# Editing a minibinder against MgrA

The target is the HTH-type transcriptional regulator MgrA.

Target sequence: MAYDQLKLDRQLCFRLYTASRLITQAYEPYLRPLGITYTQYLVLLVLWEKDELPINDIGKRLLLGINTISPLIKRMENQGLVARRCGDTDKRQQIVFLTQKGKGLKREAARIPGCMGTDLAGCGLDAETLTGLVPLLDELIAKMTVCDRAVDGQ

Starting binder: GLSFEEKRKLAKAAGGIIWFLWLQSLIEKNIEEEVFEMLKEDEEDRKEFFEWVEGLEEFIKEKKNPSEKDIKLLKILKEIAKRLKKLQ

Predicted structure:
Amino acid sequence: MAYDQLKLDRQLCFRLYTASRLITQAYEPYLRPLGITYTQYLVLLVLWEKDELPINDIGKRLLLGINTISPLIKRMENQGLVARRCGDTDKRQQIVFLTQKGKGLKREAARIPGCMGTDLAGCGLDAETLTGLVPLLDELIAKMTVCDRAVDGQ
Amino acid sequence: GLSFEEKRKLAKAAGGIIWFLWLQSLIEKNIEEEVFEMLKEDEEDRKEFFEWVEGLEEFIKEKKNPSEKDIKLLKILKEIAKRLKKLQ
């Protein structure tokens, strides 16, 4: 007797994983000319909203732990996209800020959401379907975030 | 279903990709005059729209075989942009 609960088409998590991977791949034609990866693009989105943030605050915005965000920022620093400074009040705090190169990419990236919209329309996706996903994904993320904190030693 | 204004508010609240996907759907339904009217009233939406037009034009120029659908879309977007710029 096969374990039907282990069949691939019974895996909610496979759907989420694959959807994320496919959408990330769709950014490739727009991000490759800018010389950045998708995760670097996410960091830039955060800093383009509000520059000069502690590393941990960037991580909180992206729901990434320090073991993920710290090497990501270091790679972006090595590429000349961001730099670091000590905090004004707390010298132990590392403040990440955009270089001129990082600031300049905002103008080039501003075209990406519209072009992605056009590409997704070409795949047959519509705005109503994607709008309906937003609150469902937000609820899943919010509840998993609370659950993770409780497991970690509340 | 949802009214036009309710759909507009949801698409705008979601923003980004979803907003542009929604605007494109209006053009594909031959209601592009509604796109012009909405953009007349919001400077930030106009700025984002102009950046979409520029990006799509650049992307099409770099393709070896751009689709006829994308070329037609760009033509309509550029006409809307031209009309909006005359109002400024």
């Amino acid at each position: 007797m096969a374990y039907d609960q282990l069949k691939l088409d019974r895996q909610l998590c496979f759907r989420l994983y694959t959807a994320s991977r496919l959408i990330t791949q769709a950014y490739e034609p727009y991000l490759r000319p800018l010389g950045i990866t998708y995760t670097q693009y996410l960091v830039l989105l955060v800093l383009w909203e509000k520059d000069e943030l502690p590393i941990n605050d960037i991580g909180k915005r992206l729901l990434l732990g320090i073991n993920t965000i710290s090497p990501l920022i270091k790679r972006m620093e090595n590429q000349g996209l961001v730099a670091r400074r000590c905090g004004d009040t707390d010298k132990r705090q590392q403040i990440v800020f955009l270089t001129q190169k990082g600031k300049g990419l905002k103008r080039e990236a501003a075209r990406i959401p519209g072009c992605m919209g056009t590409d997704l329309a070409g795949c047959g996706l519509d705005a109503e379907t994607l709008t309906g996903l937003v609150p469902l994904l937000d609820e899943l993320i919010a509840k998993m975030t609370v659950c993770d904190r409780a497991v970690d030693g509340q | 279903g949802l009214s036009f204004e309710e759909k507009r508010k949801l698409a705008k609240a979601a923003g980004g990709i979803i907003w542009f996907l929604w605007l494109q759907s209006l053009i594909e339904k031959n209601i592009e005059e509604e796109v012009f009217e909405m953009l007349k009233e919001d400077e930030e939406d106009r700025k984002e729209f102009f950046e979409w037009v520029e990006g799509l034009e650049e992307f099409i120029k770099e393709k070896k075989n751009p689709s006829e659908k994308d070329i037609k879309l760009l033509k309509i977007l550029k006409e809307i942009a031209k009309r909006l710029k005359k109002l400024q």

Every structure and binding outcome here is computed rather than measured.

## Round 1: Leu73His

Claim: the binder's Leu73His variant and the starting design bind about equally. True or false?

Result: False; the variant is predicted to bind far worse. Leu73, in binder helix 5, only grazes target Thr118, yet histidine leaves the binder without a reliable placement. So slight a contact cannot explain this; leucine may support the binder's own fold.

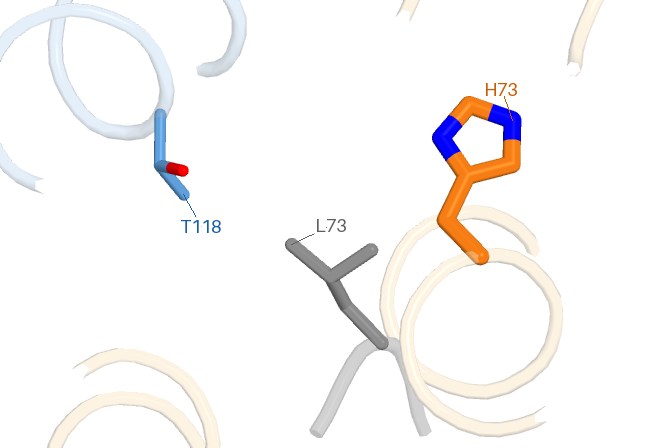
Leu73His beside target Thr118, with the old side chain gray, the new one orange and target residues blue. These views use one predicted model apiece and draw its polar contacts as dashes; a bond that most other predictions lack is treated as absent in the text.

## Round 2: Trp52Arg

Is Trp52Arg better, worse or the same as the working design, still the starting sequence?

Result: Far worse, by prediction. In binder helix 4, Trp52 lies against target Gly114 and hydrogen-bonds to its backbone and to Thr118. With arginine, no convincing complex emerges. Glycine leaves the backbone exposed, which probably suits a flat ring better than a flexible, charged chain.

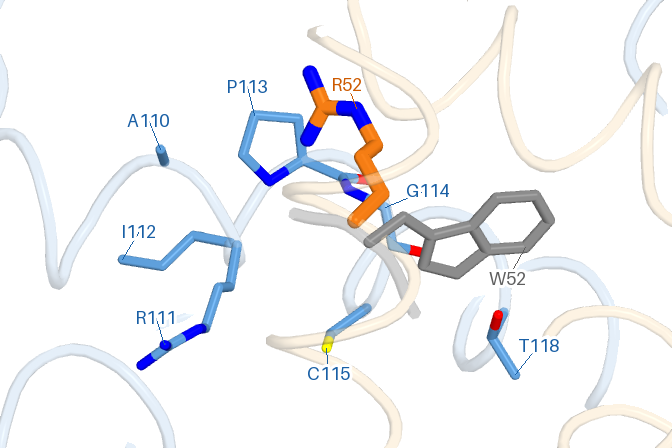
Trp52Arg, overlaid on the earlier design's pose, near target Pro113, Gly114 and Thr118.

## Round 3: Leu21Asn

What verdict would you give Leu21Asn?

Result: Unfavourable; predicted binding falls steeply. Leu21, in binder helix 2, nestles among target Gly117, Ala121, Asp126, Ala127 and Leu130. The asparagine variant has no dependable pose, plausibly because a polar amide fits this largely nonpolar patch poorly.

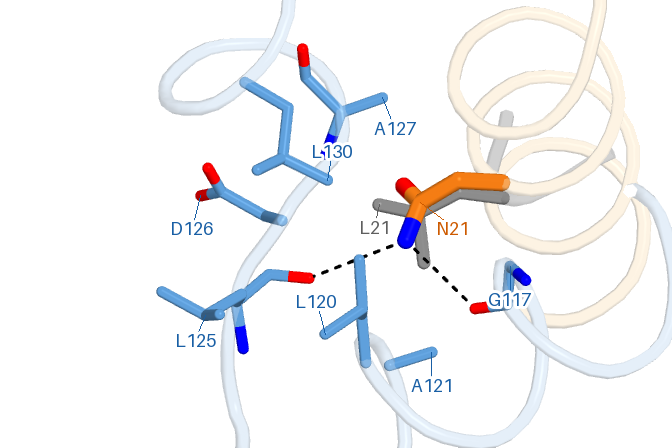
Leu21Asn among target Gly117, Ala121, Ala127 and Leu130.

## Round 4: Leu21Arg

Does Leu21Arg leave binding unchanged?

Result: No, predicted binding drops sharply. Leucine's fit against target Ala121, Ala127 and Leu130 again gives way to an uncertain placement. Burying arginine's charge there is likely costly, even with target Asp126 nearby.

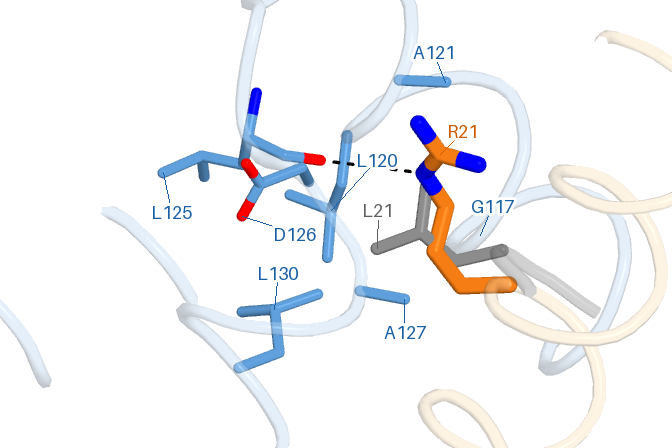
Leu21Arg among target Ala121, Asp126, Ala127 and Leu130.

## Round 5: Phe59Lys

Claim: the Phe59Lys variant and the working design bind about equally. True or false?

Result: False; the variant is predicted to bind better. Phe59, in binder helix 4, rests against target Tyr30, whereas lysine forms a salt bridge with target Asp119. The charge pair appears to be worth more than the aromatic contact. Phe59Lys joins the working design.

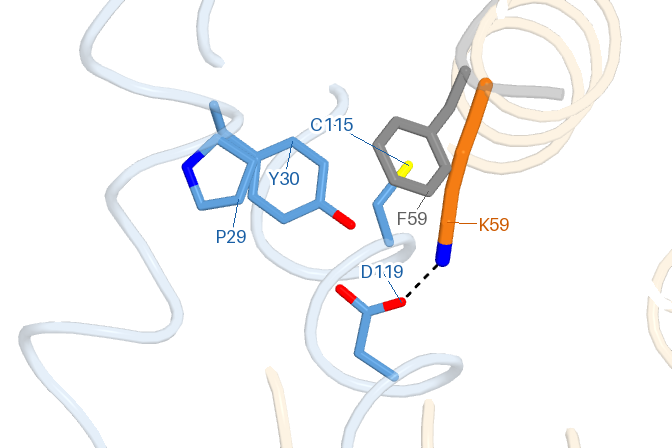
Phe59Lys with target Tyr30 and Asp119.

## Round 6: Gln24Asn

Is Gln24Asn better, worse or the same as the working design?

Result: Worse, by prediction. Gln24, in binder helix 2, touches and hydrogen-bonds to target Thr118. Asparagine meets target Ala121 instead, and binder Leu21 shifts its contacts. One carbon shorter, the side chain probably cannot deliver its amide to the threonine.

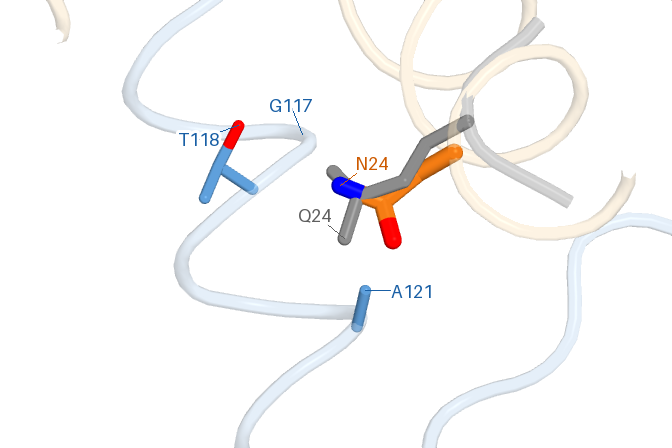
Gln24Asn near target Thr118 and Ala121.

## Round 7: Phe20His

What verdict would you give Phe20His?

Result: Neutral; predicted binding is about flat. At this position in binder helix 2, either ring covers target Pro113 and Gly114, suggesting that a flat face is what matters. Binder Leu21 loses touch with target Leu130 at no evident cost. The working design keeps Phe20.

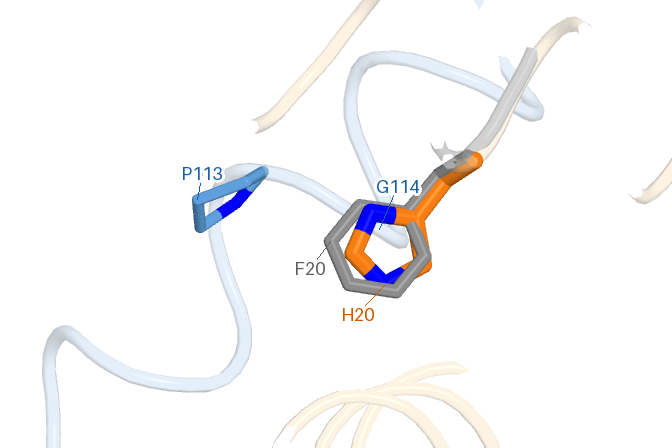
Phe20His beside target Pro113 and Gly114.

## Round 8: Leu21Met

Does Leu21Met leave binding unchanged?

Result: Yes, predicted binding is essentially unchanged. Methionine gives up target Ala121, reaches Leu120 and Leu125, and retains leucine's other partners. Set beside asparagine and arginine, this suggests that the patch needs a nonpolar side chain but tolerates different shapes. Leu21 stays.

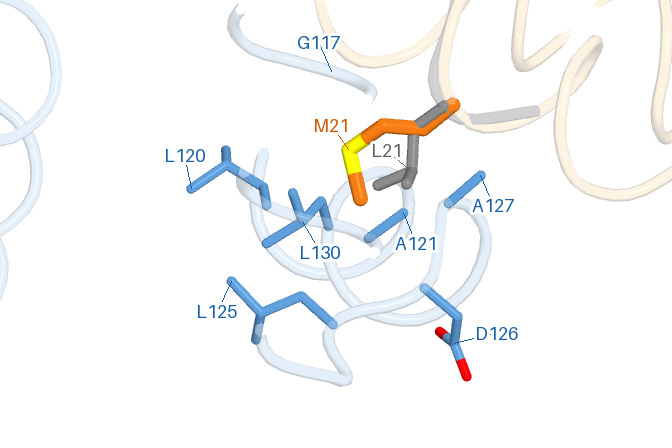
Leu21Met among target Leu120, Ala121, Leu125 and Leu130.

## Round 9: Gly16Met

Claim: the Gly16Met variant and the working design bind about equally. True or false?

Result: False; the variant is predicted to bind far worse. Gly16, in a binder loop, scarcely meets target Pro113. Methionine presses against that proline, but other contacts rearrange: binder Leu10 and Ile18 leave target Thr131 while binder Ala14 reaches it, and binder Leu21 trades target Leu130 for Leu120. The loop may need glycine's small size or backbone freedom to seat the neighbouring helices.

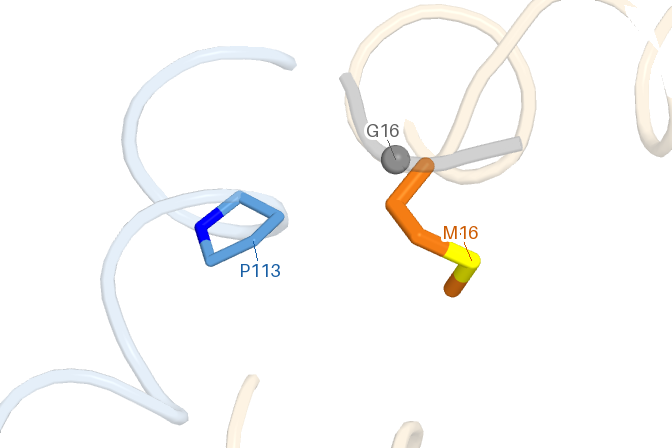
Gly16Met beside target Pro113.

## Round 10: Gln24Met

Is Gln24Met better, worse or the same as the working design?

Result: Far worse, as modelled. Methionine touches target Thr118 and Ala121 but loses glutamine's hydrogen bond, and binder Ile17 moves from target Pro113 to Leu120. Both replacements of Gln24 forfeit the bond to Thr118, so the position seems to need reach and polarity together.

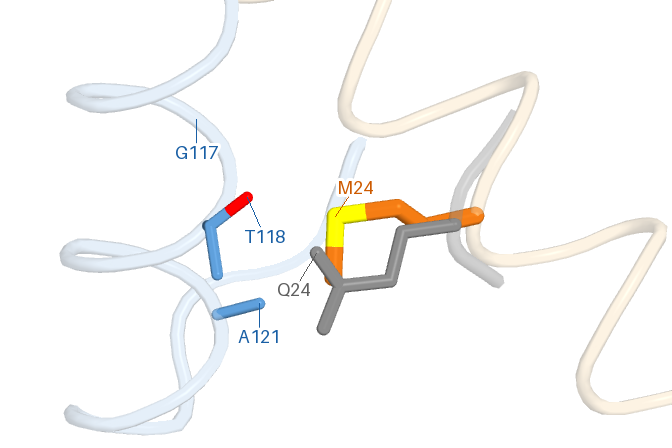
Gln24Met near target Thr118 and Ala121.

## Round 11: Glu51Phe

What verdict would you give Glu51Phe?

Result: Favourable; predicted binding goes up. Glu51, in binder helix 4, lies against target Ala110 and Arg111 without forming a salt bridge. Phenylalanine keeps these contacts and adds target Arg107. Binder Glu54 also settles against Arg111, while binder Leu21 loses target Gly117. The ring probably suits the alanine and the hydrocarbon stretches of the arginines. Glu51Phe joins Phe59Lys in the working design.

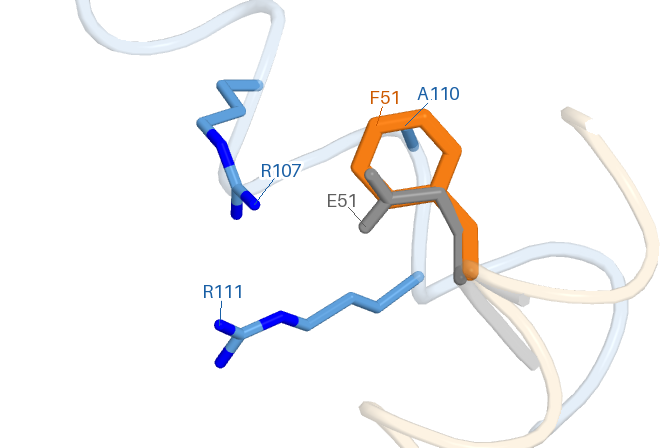
Glu51Phe with target Arg107, Ala110 and Arg111.

## Round 12: Asp70Tyr

Does Asp70Tyr leave binding unchanged?

Result: No, predicted binding goes down. Asp70, in binder helix 5, only brushes target Thr118, and tyrosine makes fuller contact. Binder Lys7 also gains a salt bridge to target Glu128, and binder Lys59 a hydrogen bond to target Tyr30. These gains leave the decline unexplained.

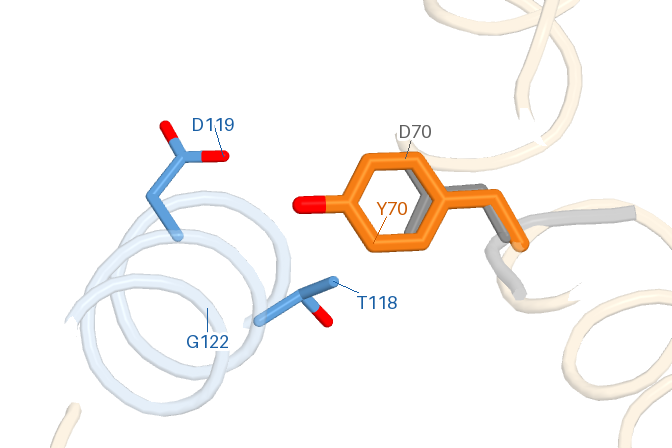
Asp70Tyr near target Thr118, Asp119 and Gly122.

## Round 13: Phe20His

Claim: with Phe51 now in the binder, the Phe20His variant and the working design bind about equally. True or false?

Result: True, according to the prediction. Histidine again takes over phenylalanine's contacts with target Pro113 and Gly114. A new salt bridge from binder Lys7 to target Glu128 brings no clear benefit, and Phe20 stays.

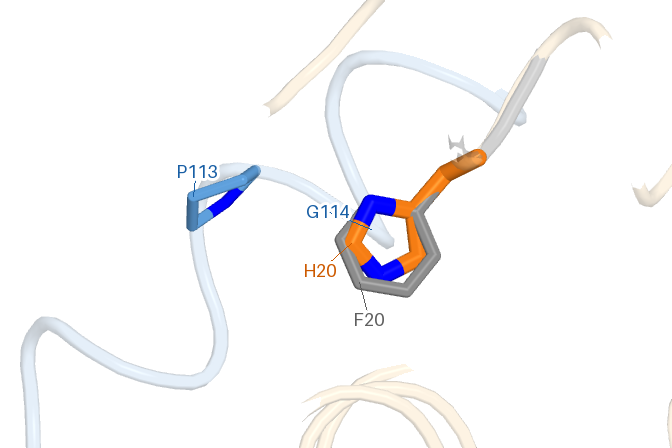
Phe20His with target Pro113 and Gly114.

## Round 14: Leu21Met

Is Leu21Met better, worse or the same now that the working design carries Phe51?

Result: About the same, by prediction. Methionine exchanges target Ala121 for Gly117, Leu120 and Leu125, and binder Lys7 pairs with target Glu128. Leucine apparently covers this patch well enough already, and it is retained.

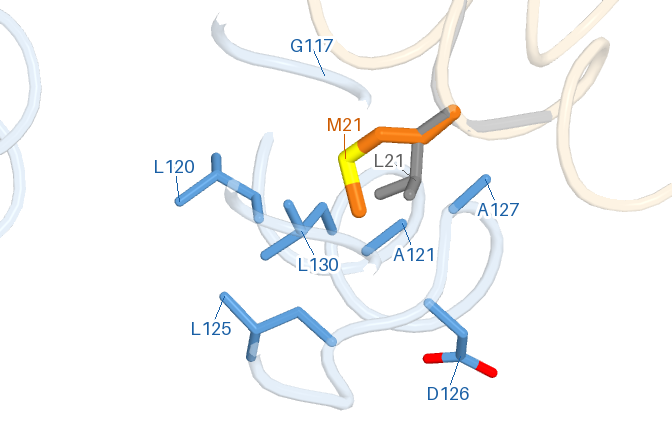
Leu21Met among target Gly117, Leu120, Ala121 and Leu125.

## Round 15: Ala14Trp

What verdict would you give Ala14Trp?

Result: Unfavourable; predicted binding goes down. Ala14, in binder helix 1, has no lasting contact with the target. Tryptophan reaches target Thr131 and Val134, while binder Leu21 swaps target Asp126 for Gly117. The bulky ring may nudge the binder from its preferred position, though the contacts do not establish this.

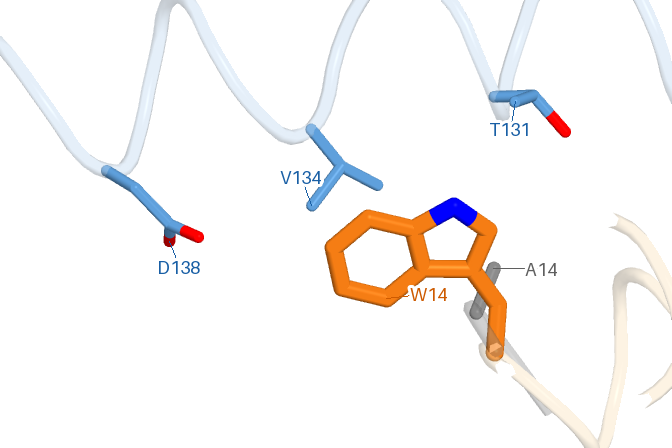
Ala14Trp near target Thr131, Val134 and Asp138.

## Round 16: Glu58Asp

Does Glu58Asp leave binding unchanged?

Result: Yes, predicted binding is about level. From binder helix 4, either acid forms a salt bridge with target Arg111, whose flexibility probably accommodates the shorter side chain. The working design keeps Glu58.

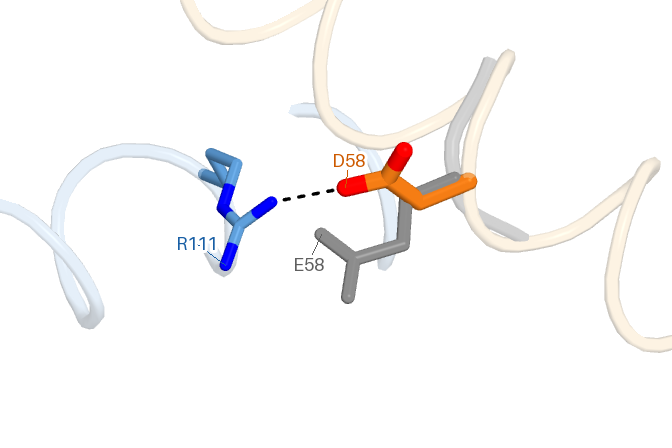
Glu58Asp beside target Arg111.

## The final design: Glu51Phe/Phe59Lys

The best design overall carries Glu51Phe/Phe59Lys and is predicted to bind far better than the start, with a confidently modelled interface.

Final binder: GLSFEEKRKLAKAAGGIIWFLWLQSLIEKNIEEEVFEMLKEDEEDRKEFFFWVEGLEEKIKEKKNPSEKDIKLLKILKEIAKRLKKLQ

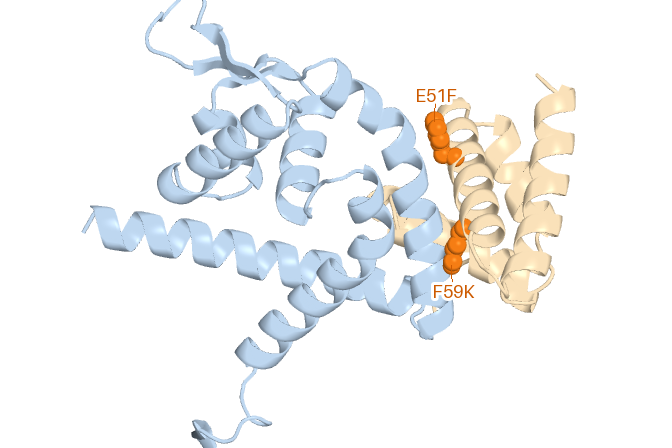
The final complex, with the target pale blue, the binder pale orange and the Glu51Phe/Phe59Lys side chains as orange spheres.

## What MgrA wants from a binder

The predictions favour an interface carried by binder helices 2 and 4. In helix 2, Ile17, Ile18, Leu21 and Trp22 cover a largely nonpolar surface that includes target Pro113, Met116, Ala127 and Leu130. Binder position 21 accepts leucine or methionine, position 20 a phenylalanine or histidine ring, and position 24 prefers glutamine, which hydrogen-bonds to target Thr118.

In helix 4, they favour tryptophan at 52 against target Gly114 and Thr118, and phenylalanine at 51 against target Arg107, Ala110 and Arg111. Complementary charges complete this face: binder Glu54 pairs with those arginines, either acid at 58 with Arg111, and binder Lys59 with target Asp119.

The predictions discourage asparagine or arginine at binder position 21, arginine at 52, histidine at 73, loss of the hydrogen bond at 24, and bulky replacements for Ala14, Gly16 or Asp70, which add contacts yet lower computed binding.